Client: The target is a bacterial ferrous iron transporter FeoA-like domain-containing protein: MTASTLATSPLNTTARITDLKGDKVIVSRLREIGFVRGEEVQVRGRAPFGEPILVEIRGAVVALRKTEALCVQL

The starting design is a 71-residue minibinder: PLRMFEEAARIFRADGLDAEVSRQPEYGLPQVVLRSPDDPSLTIRIHDPERAGPTPEDIQFMKDFFRRENQ

Predicted starting complex, target first:
């Protein structure tokens, strides 16, 4: 199963980042915390209203807002 | 701002979680770092690039996640 962004990625499914797109401040900050092209990610949890989204990356879990997760292309 | 992150850390600590407010060393973005007392390798970094900080609902969701992952 293939999702277009982290916001819609199925739980516990490993995906690889293909690009970051969107607001350049958000994108820059996502890169600073390790969200870069080629990195493997996995959504571990998603709150009922769509955020926060708990994303496992490099062995840590990062909490993202929906607007941030939408910037991460898979 | 930092005040919302510090309040979140205090709430997490009251529930027995190891929580620390810090800034990323390279870029200065505020965050709360949660560590499981039972598994130090399980780490959650909470940040908000728009700097609003976690809400009470966010805190509850992350507490429930931590509980589930440590069972």
């Amino acid at each position: 199963m293939t999702a277009s962004t982290l916001a819609t990625s199925p739980l516990n499914t490993t995906a690889r980042i293909t690009d970051l797109k969107g607001d350049k401040v958000i994108v820059s900050r996502l890169r600073e915390i390790g969200f870069v092209r080629g990195e493997e990610v996995q959504v571990r949890g998603r709150a009922p209203f769509g955020e926060p989204i708990l994303v496992e990356i490099r062995g840590a879990v990062v909490a993202l807002r929906k607007t941030e997760a939408l910037c991460v292309q898979l | 701002p930092l005040r919302m992150f510090e309040e979140a850390a205090r709430i997490f600590r009251a529930d027995g979680l190891d929580a620390e407010v810090s800034r990323q060393p390279e870029y200065g973005l505020p965050q709360v770092v949660l560590r499981s007392p039972d598994d130090p390798s399980l780490t959650i970094r909470i940040h908000d690039p728009e700097r609003a900080g976690p809400t009470p609902e966010d805190i509850q969701f992350m507490k429930d996640f931590f509980r589930r992952e440590n069972q």

How does it sit?

Consultant: Every structure and binding outcome here is computed rather than measured. The binder's third strand pairs with a target strand, Thr43 making a backbone hydrogen bond with target Val61. Its second helix lays Phe61, Met62 and Phe65 around target Leu54, flanked by salt bridges from Asp58 to target Arg65 and from Edge-of-helix residue Glu69 to target Arg44. Each variant mutates the binder and is compared with the baseline, the best design so far.

Client: The mutation p.Pro49Leu replaces a loop proline with no stable target contact. Is the target predicted to be bound less tightly?

Consultant: No, more tightly, and this becomes the baseline. Leu49 rests against target Arg29, Leu30 and Glu68, and its backbone hydrogen-bonds to that arginine and glutamate. Replacing proline frees a backbone NH, which probably helps.

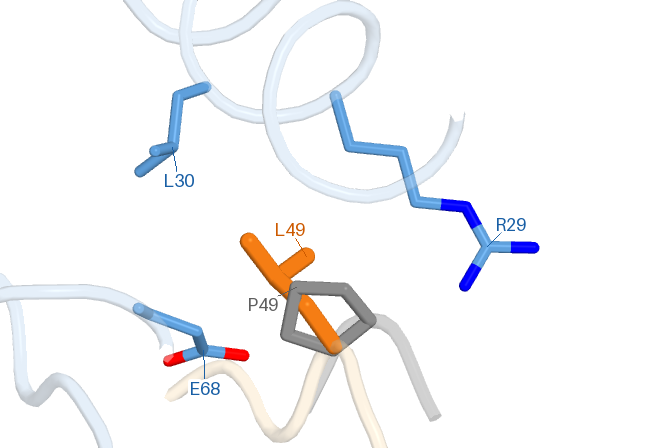
The p.Pro49Leu site, with the old side chain gray, the new one orange, and target Arg29, Leu30 and Glu68 blue. These views use one predicted model apiece and draw its polar contacts as dashes; the text follows the consensus of the predictions, so the two can differ.

Client: In the third strand, p.Ile44Val trims a side chain touching target Val61. Is that favourable?

Consultant: It is predicted to be neutral, so Ile44 stays. Valine keeps the contact, suggesting the extra carbon adds little here.

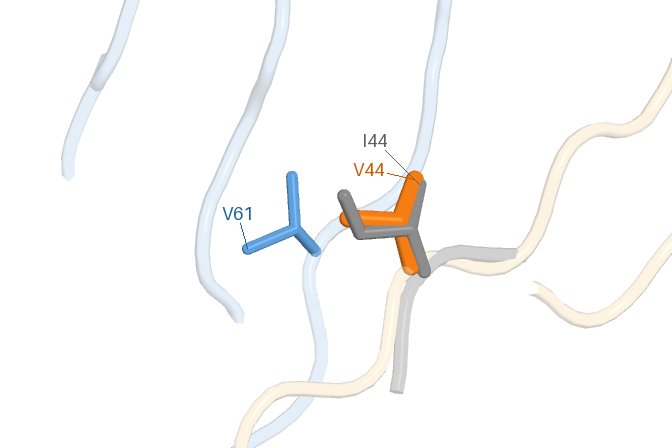
The p.Ile44Val site beside target Val61.

Client: Binder Arg45 pairs with the backbone of target Val61 and Ala63, while Phe65 covers target Arg44 and Leu54. What consequence does p.Arg45Asn + p.Phe65Met have?

Consultant: Predicted binding becomes weaker, and the binder cannot be placed reliably. Asparagine generally suits strands poorly and methionine lacks the flat ring, so either could be responsible.

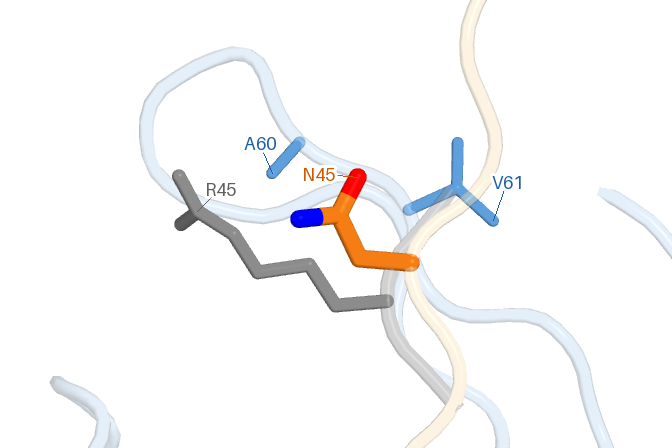
The p.Arg45Asn site with target Ala60 and Val61.

Client: Binder loop residue Glu50 touches target Ile26 and hydrogen-bonds to target Thr67; Phe61 spans target Gly45, Arg46, Ala47, Pro52 and Leu54. Sort p.Glu50Asp + p.Phe61Leu: stronger, weaker or unchanged.

Consultant: A weaker binder, by prediction. Asp50 has no lasting contact, and Leu61 loses target Gly45 and Arg46, although Phe65 gains target Val61. Both replacements may be too small, but their effects cannot be separated.

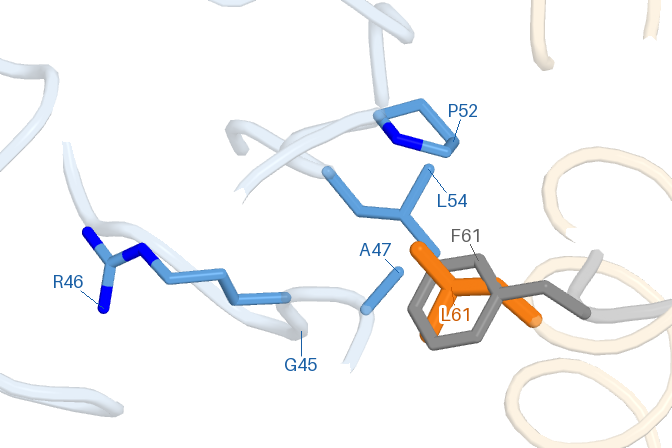
The p.Phe61Leu site with target Gly45, Arg46, Ala47, Pro52 and Leu54.

Client: Binder loop residue Asp48 forms a salt bridge with target Arg65 but lies near the like-charged target Glu68. True or false: p.Asp48Ala binds less well than the baseline.

Consultant: False; it is expected to bind about as well, and is not kept. Ala48 loses both interactions, while binder Arg51 gains a salt bridge with target Glu51. The gains and losses may cancel.

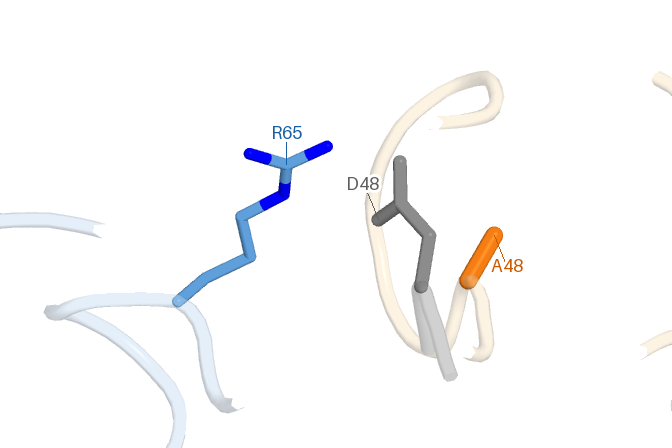
The p.Asp48Ala site with target Arg65.

Client: On the binder's helix, Met62 and Phe65 both touch target Leu54, and Phe65 also meets target Arg44. In which direction does p.Met62His + p.Phe65Glu push binding?

Consultant: Steeply downward in the prediction, with no dependable bound arrangement. More polar side chains probably suit this greasy patch badly, though the pair alone cannot apportion blame.

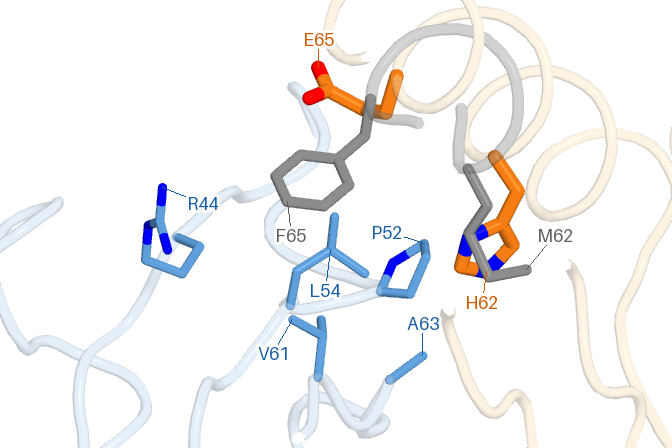
The p.Met62His + p.Phe65Glu sites with target Arg44, Pro52, Leu54, Val61 and Ala63.

Client: The variant p.Phe61Thr + p.Glu69Asp changes the ring beside target Pro52 and the acid paired with target Arg44. Is the target held less tightly?

Consultant: Yes, less tightly as modelled, and the binder's placement is uncertain. Threonine may cover too little surface, or aspartate may fall short of the arginine.

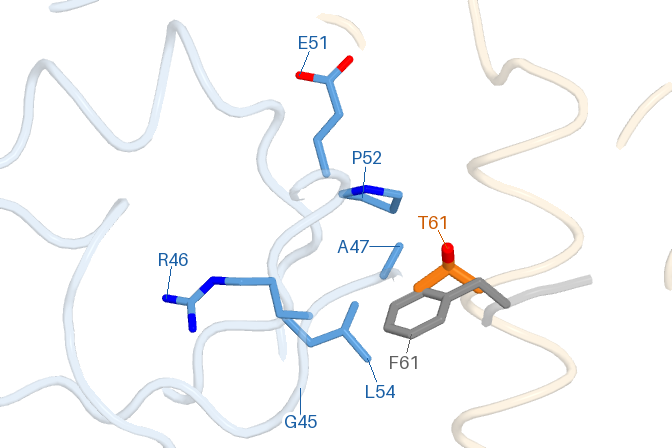
The p.Phe61Thr site with target Gly45, Arg46, Ala47, Glu51, Pro52 and Leu54.

Client: Binder strand residue Ile46 only grazes target Ala63, while Phe61 lies across the patch around target Pro52. Is p.Ile46Val + p.Phe61Arg favourable?

Consultant: No, it is predicted to be strongly unfavourable, with no trustworthy pose. Putting a charge on a largely nonpolar patch is a plausible cause, but the valine may contribute.

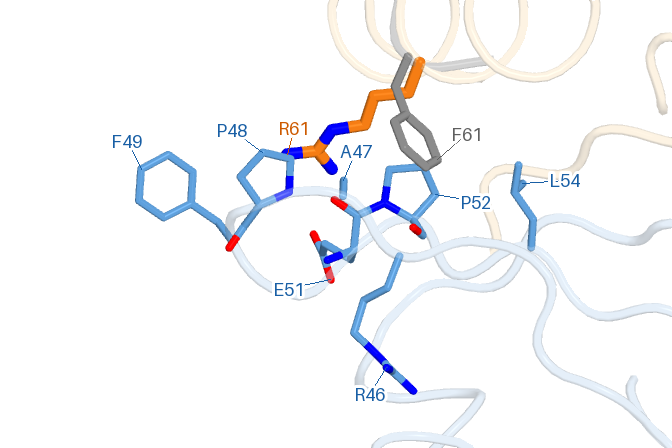
The p.Phe61Arg site, laid onto the earlier design's pose, with target Arg46, Ala47, Pro48, Phe49, Glu51, Pro52 and Leu54.

Client: What follows from p.Phe65Glu alone, replacing the ring against target Arg44 and Leu54?

Consultant: Computed binding becomes far weaker, and no reliable pose emerges. This mutation is therefore damaging without any change at binder Met62. Glutamate could in principle pair with the arginine, but the site seems to need nonpolar cover.

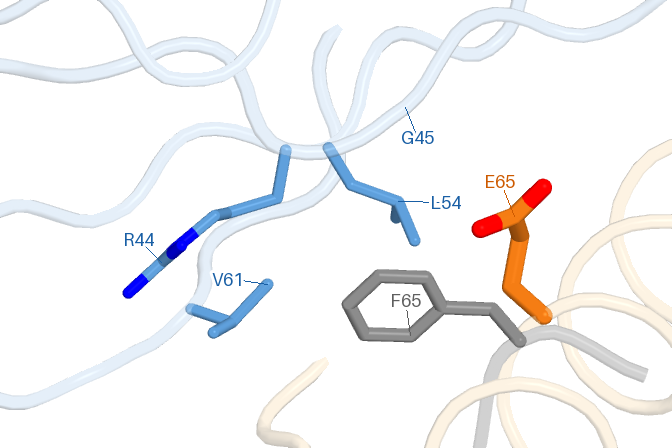
The p.Phe65Glu site with target Arg44, Gly45, Leu54 and Val61.

Client: Binder Thr43 pairs through its backbone with target Val61. Where does p.Thr43Ile belong: stronger, weaker or unchanged?

Consultant: A much stronger predicted binder, so Ile43 joins Leu49 in the baseline. Ile43 itself only brushes target Val61. Elsewhere, binder Gln24 hydrogen-bonds to the backbone of target Glu32, binder Leu29 meets that glutamate, and Ile44 reaches target Leu54, while Leu49 loses contacts. The binder seems to settle differently; the new side chain's own contacts do not explain the gain.

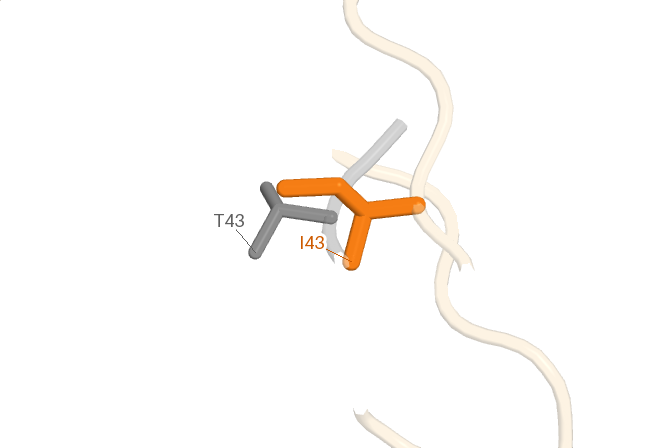
The p.Thr43Ile site, with no target residue close enough to draw.

Client: In the binder's loop, His47 now touches target Ile33, and Leu49 has no steady partner. True or false: p.His47Gln + p.Leu49Val binds less well than the baseline.

Consultant: True, far less well by prediction. Gln47 keeps target Ile33, Val49 engages target Ile26, Arg29 and Glu68, and binder Ile43 and Glu50 gain hydrogen bonds. However, the new contacts of binder Gln24, Leu29 and Ile44 vanish. This may be a return to the earlier seating, so a busier loop need not mean a better interface.

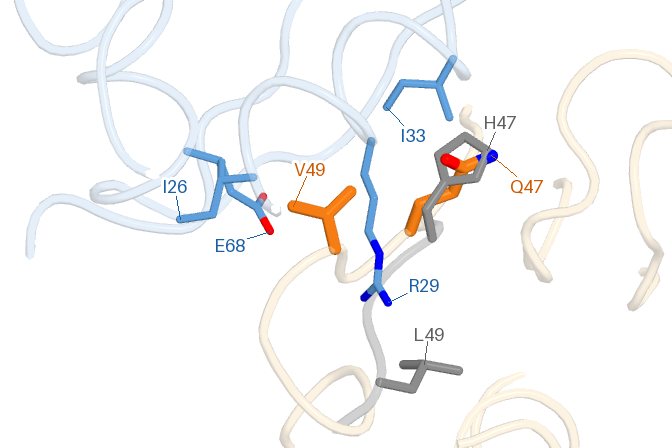
The p.His47Gln + p.Leu49Val sites, with the old binder laid onto the new pose, beside target Ile26, Arg29, Ile33 and Glu68.

Client: Binder Arg45 pairs with target Val61 and Ala63; Asp48 forms salt bridges with target Arg29 and Arg65, near target Glu68. What does p.Arg45Lys + p.Asp48Asn do?

Consultant: Predicted binding becomes stronger, and both mutations are carried forward. Lys45 preserves the backbone pairing, Asn48 hydrogen-bonds to target Glu68, and Glu50 gains a salt bridge with target Arg65, though it nears target Glu51. Turning repulsion into a hydrogen bond plausibly helps, but neither mutation is tested alone.

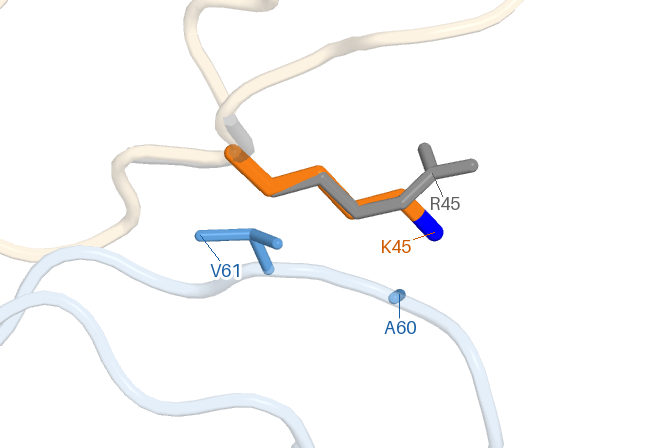
The p.Arg45Lys site with target Ala60 and Val61.

Client: The reversion p.Ile43Thr replaces the isoleucine that skims target Val61. Is the target bound less tightly?

Consultant: No, about equally tightly as modelled, and the baseline stands. Threonine makes similarly faint contact. Isoleucine's earlier advantage apparently depends on the surrounding sequence.

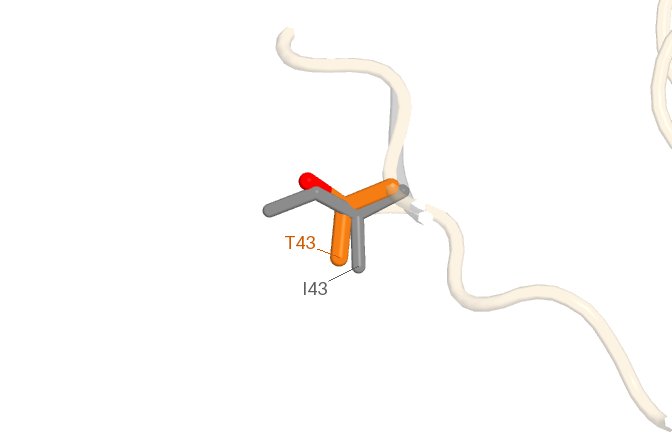
The p.Ile43Thr site, with no target residue near enough to show.

Client: The variant p.Ile43Thr + p.Asp58Glu combines that reversion with a change to the helix acid paired with target Arg65. Is it favourable?

Consultant: Yes, the prediction is favourable, and both enter the baseline. Thr43 still hardly touches the target, while Glu58 keeps the salt bridge and also rests on target Pro52. Since the reversion alone is neutral, the longer acid probably supplies the gain.

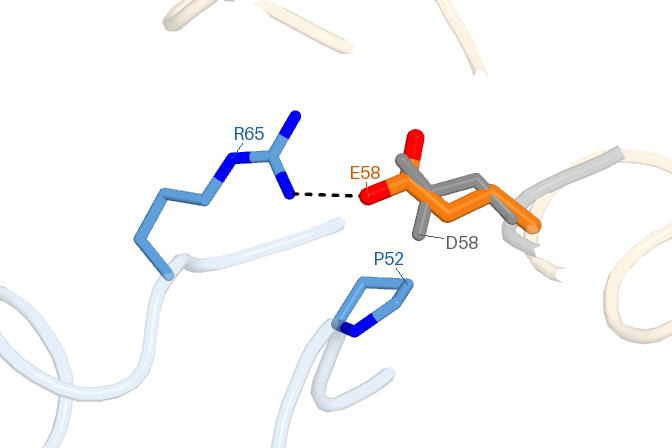
The p.Asp58Glu site with target Pro52 and Arg65.

Client: Binder Lys45 makes backbone hydrogen bonds with target Val61 and Ala63. Does p.Lys45Trp rate as stronger, weaker or unchanged?

Consultant: Weaker in the prediction, so lysine stays. Tryptophan keeps the pairing and adds contact with target Val62, so the contacts do not explain the loss. Its bulk or the missing charge might matter.

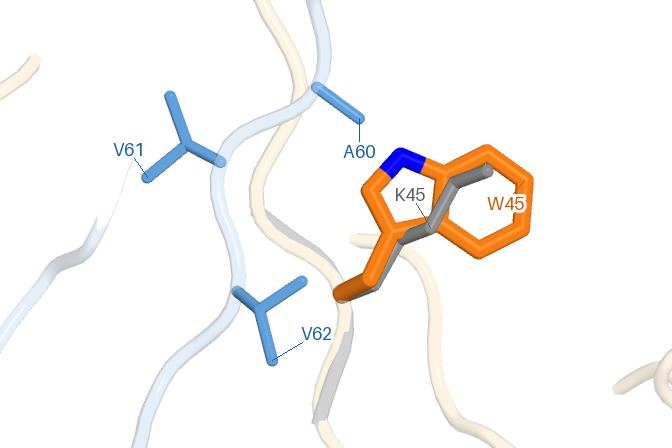
The p.Lys45Trp site with target Ala60, Val61 and Val62.

Client: Binder Met62 lies against target Pro52 and Leu54. Which way does p.Met62Tyr push binding?

Consultant: Predicted binding stays about level, and methionine remains. Tyrosine keeps both contacts and reaches target Ala63, suggesting room for a ring but little reward.

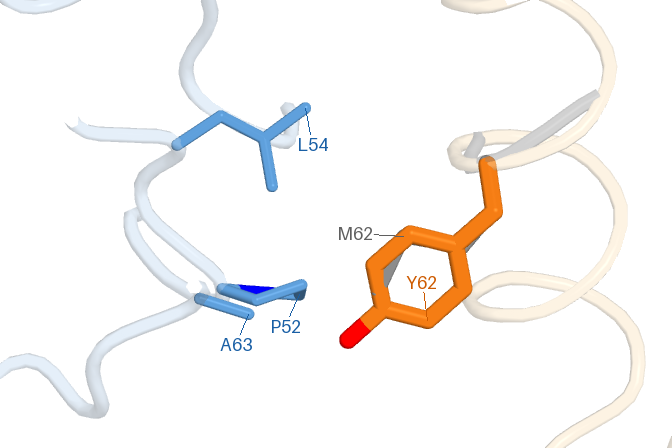
The p.Met62Tyr site with target Pro52, Leu54 and Ala63.

Client: Which design is best overall?

Consultant: The one carrying p.Arg45Lys + p.Asp48Asn + p.Pro49Leu + p.Asp58Glu, with Thr43 restored. It has a confidently modelled interface and is predicted to bind far better than the start: PLRMFEEAARIFRADGLDAEVSRQPEYGLPQVVLRSPDDPSLTIKIHNLERAGPTPEEIQFMKDFFRRENQ

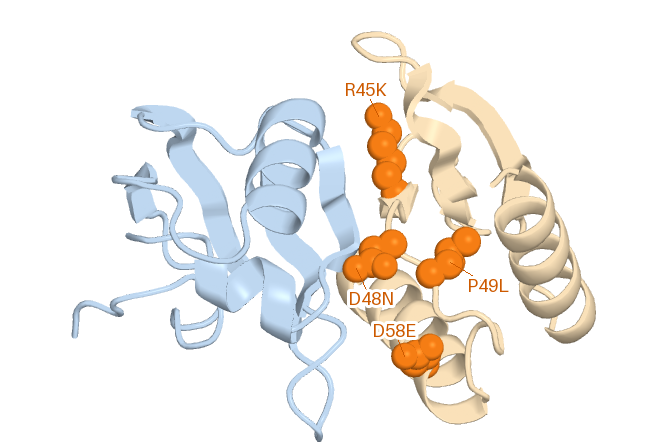
The whole final complex, target pale blue and binder pale orange, with side chains that differ from the start as orange spheres.

Client: What does this target want from a binder?

Consultant: The predictions favour a nonpolar helix face over target Pro52 and Leu54, with phenylalanine at binder positions 61 and 65 and methionine or tyrosine at 62. Acids flank it: Glu58 for target Arg65 and Glu69 for target Arg44.

They also favour a strand paired with target Val61 and Ala63, with lysine or arginine at binder position 45. In the following loop, they prefer leucine to proline at 49 and, alongside Lys45, neutral Asn48 facing target Glu68. Binder Gln24, Tyr27 and Leu29 meet target Glu32, and His47 covers target Ile33.

They disfavour glutamate at binder position 65 and tryptophan at 45. Smaller or charged replacements for Phe61, and Gln47 with Val49, also fare poorly, though that evidence comes only from paired mutations. Extra contacts alone do not reliably improve predicted binding.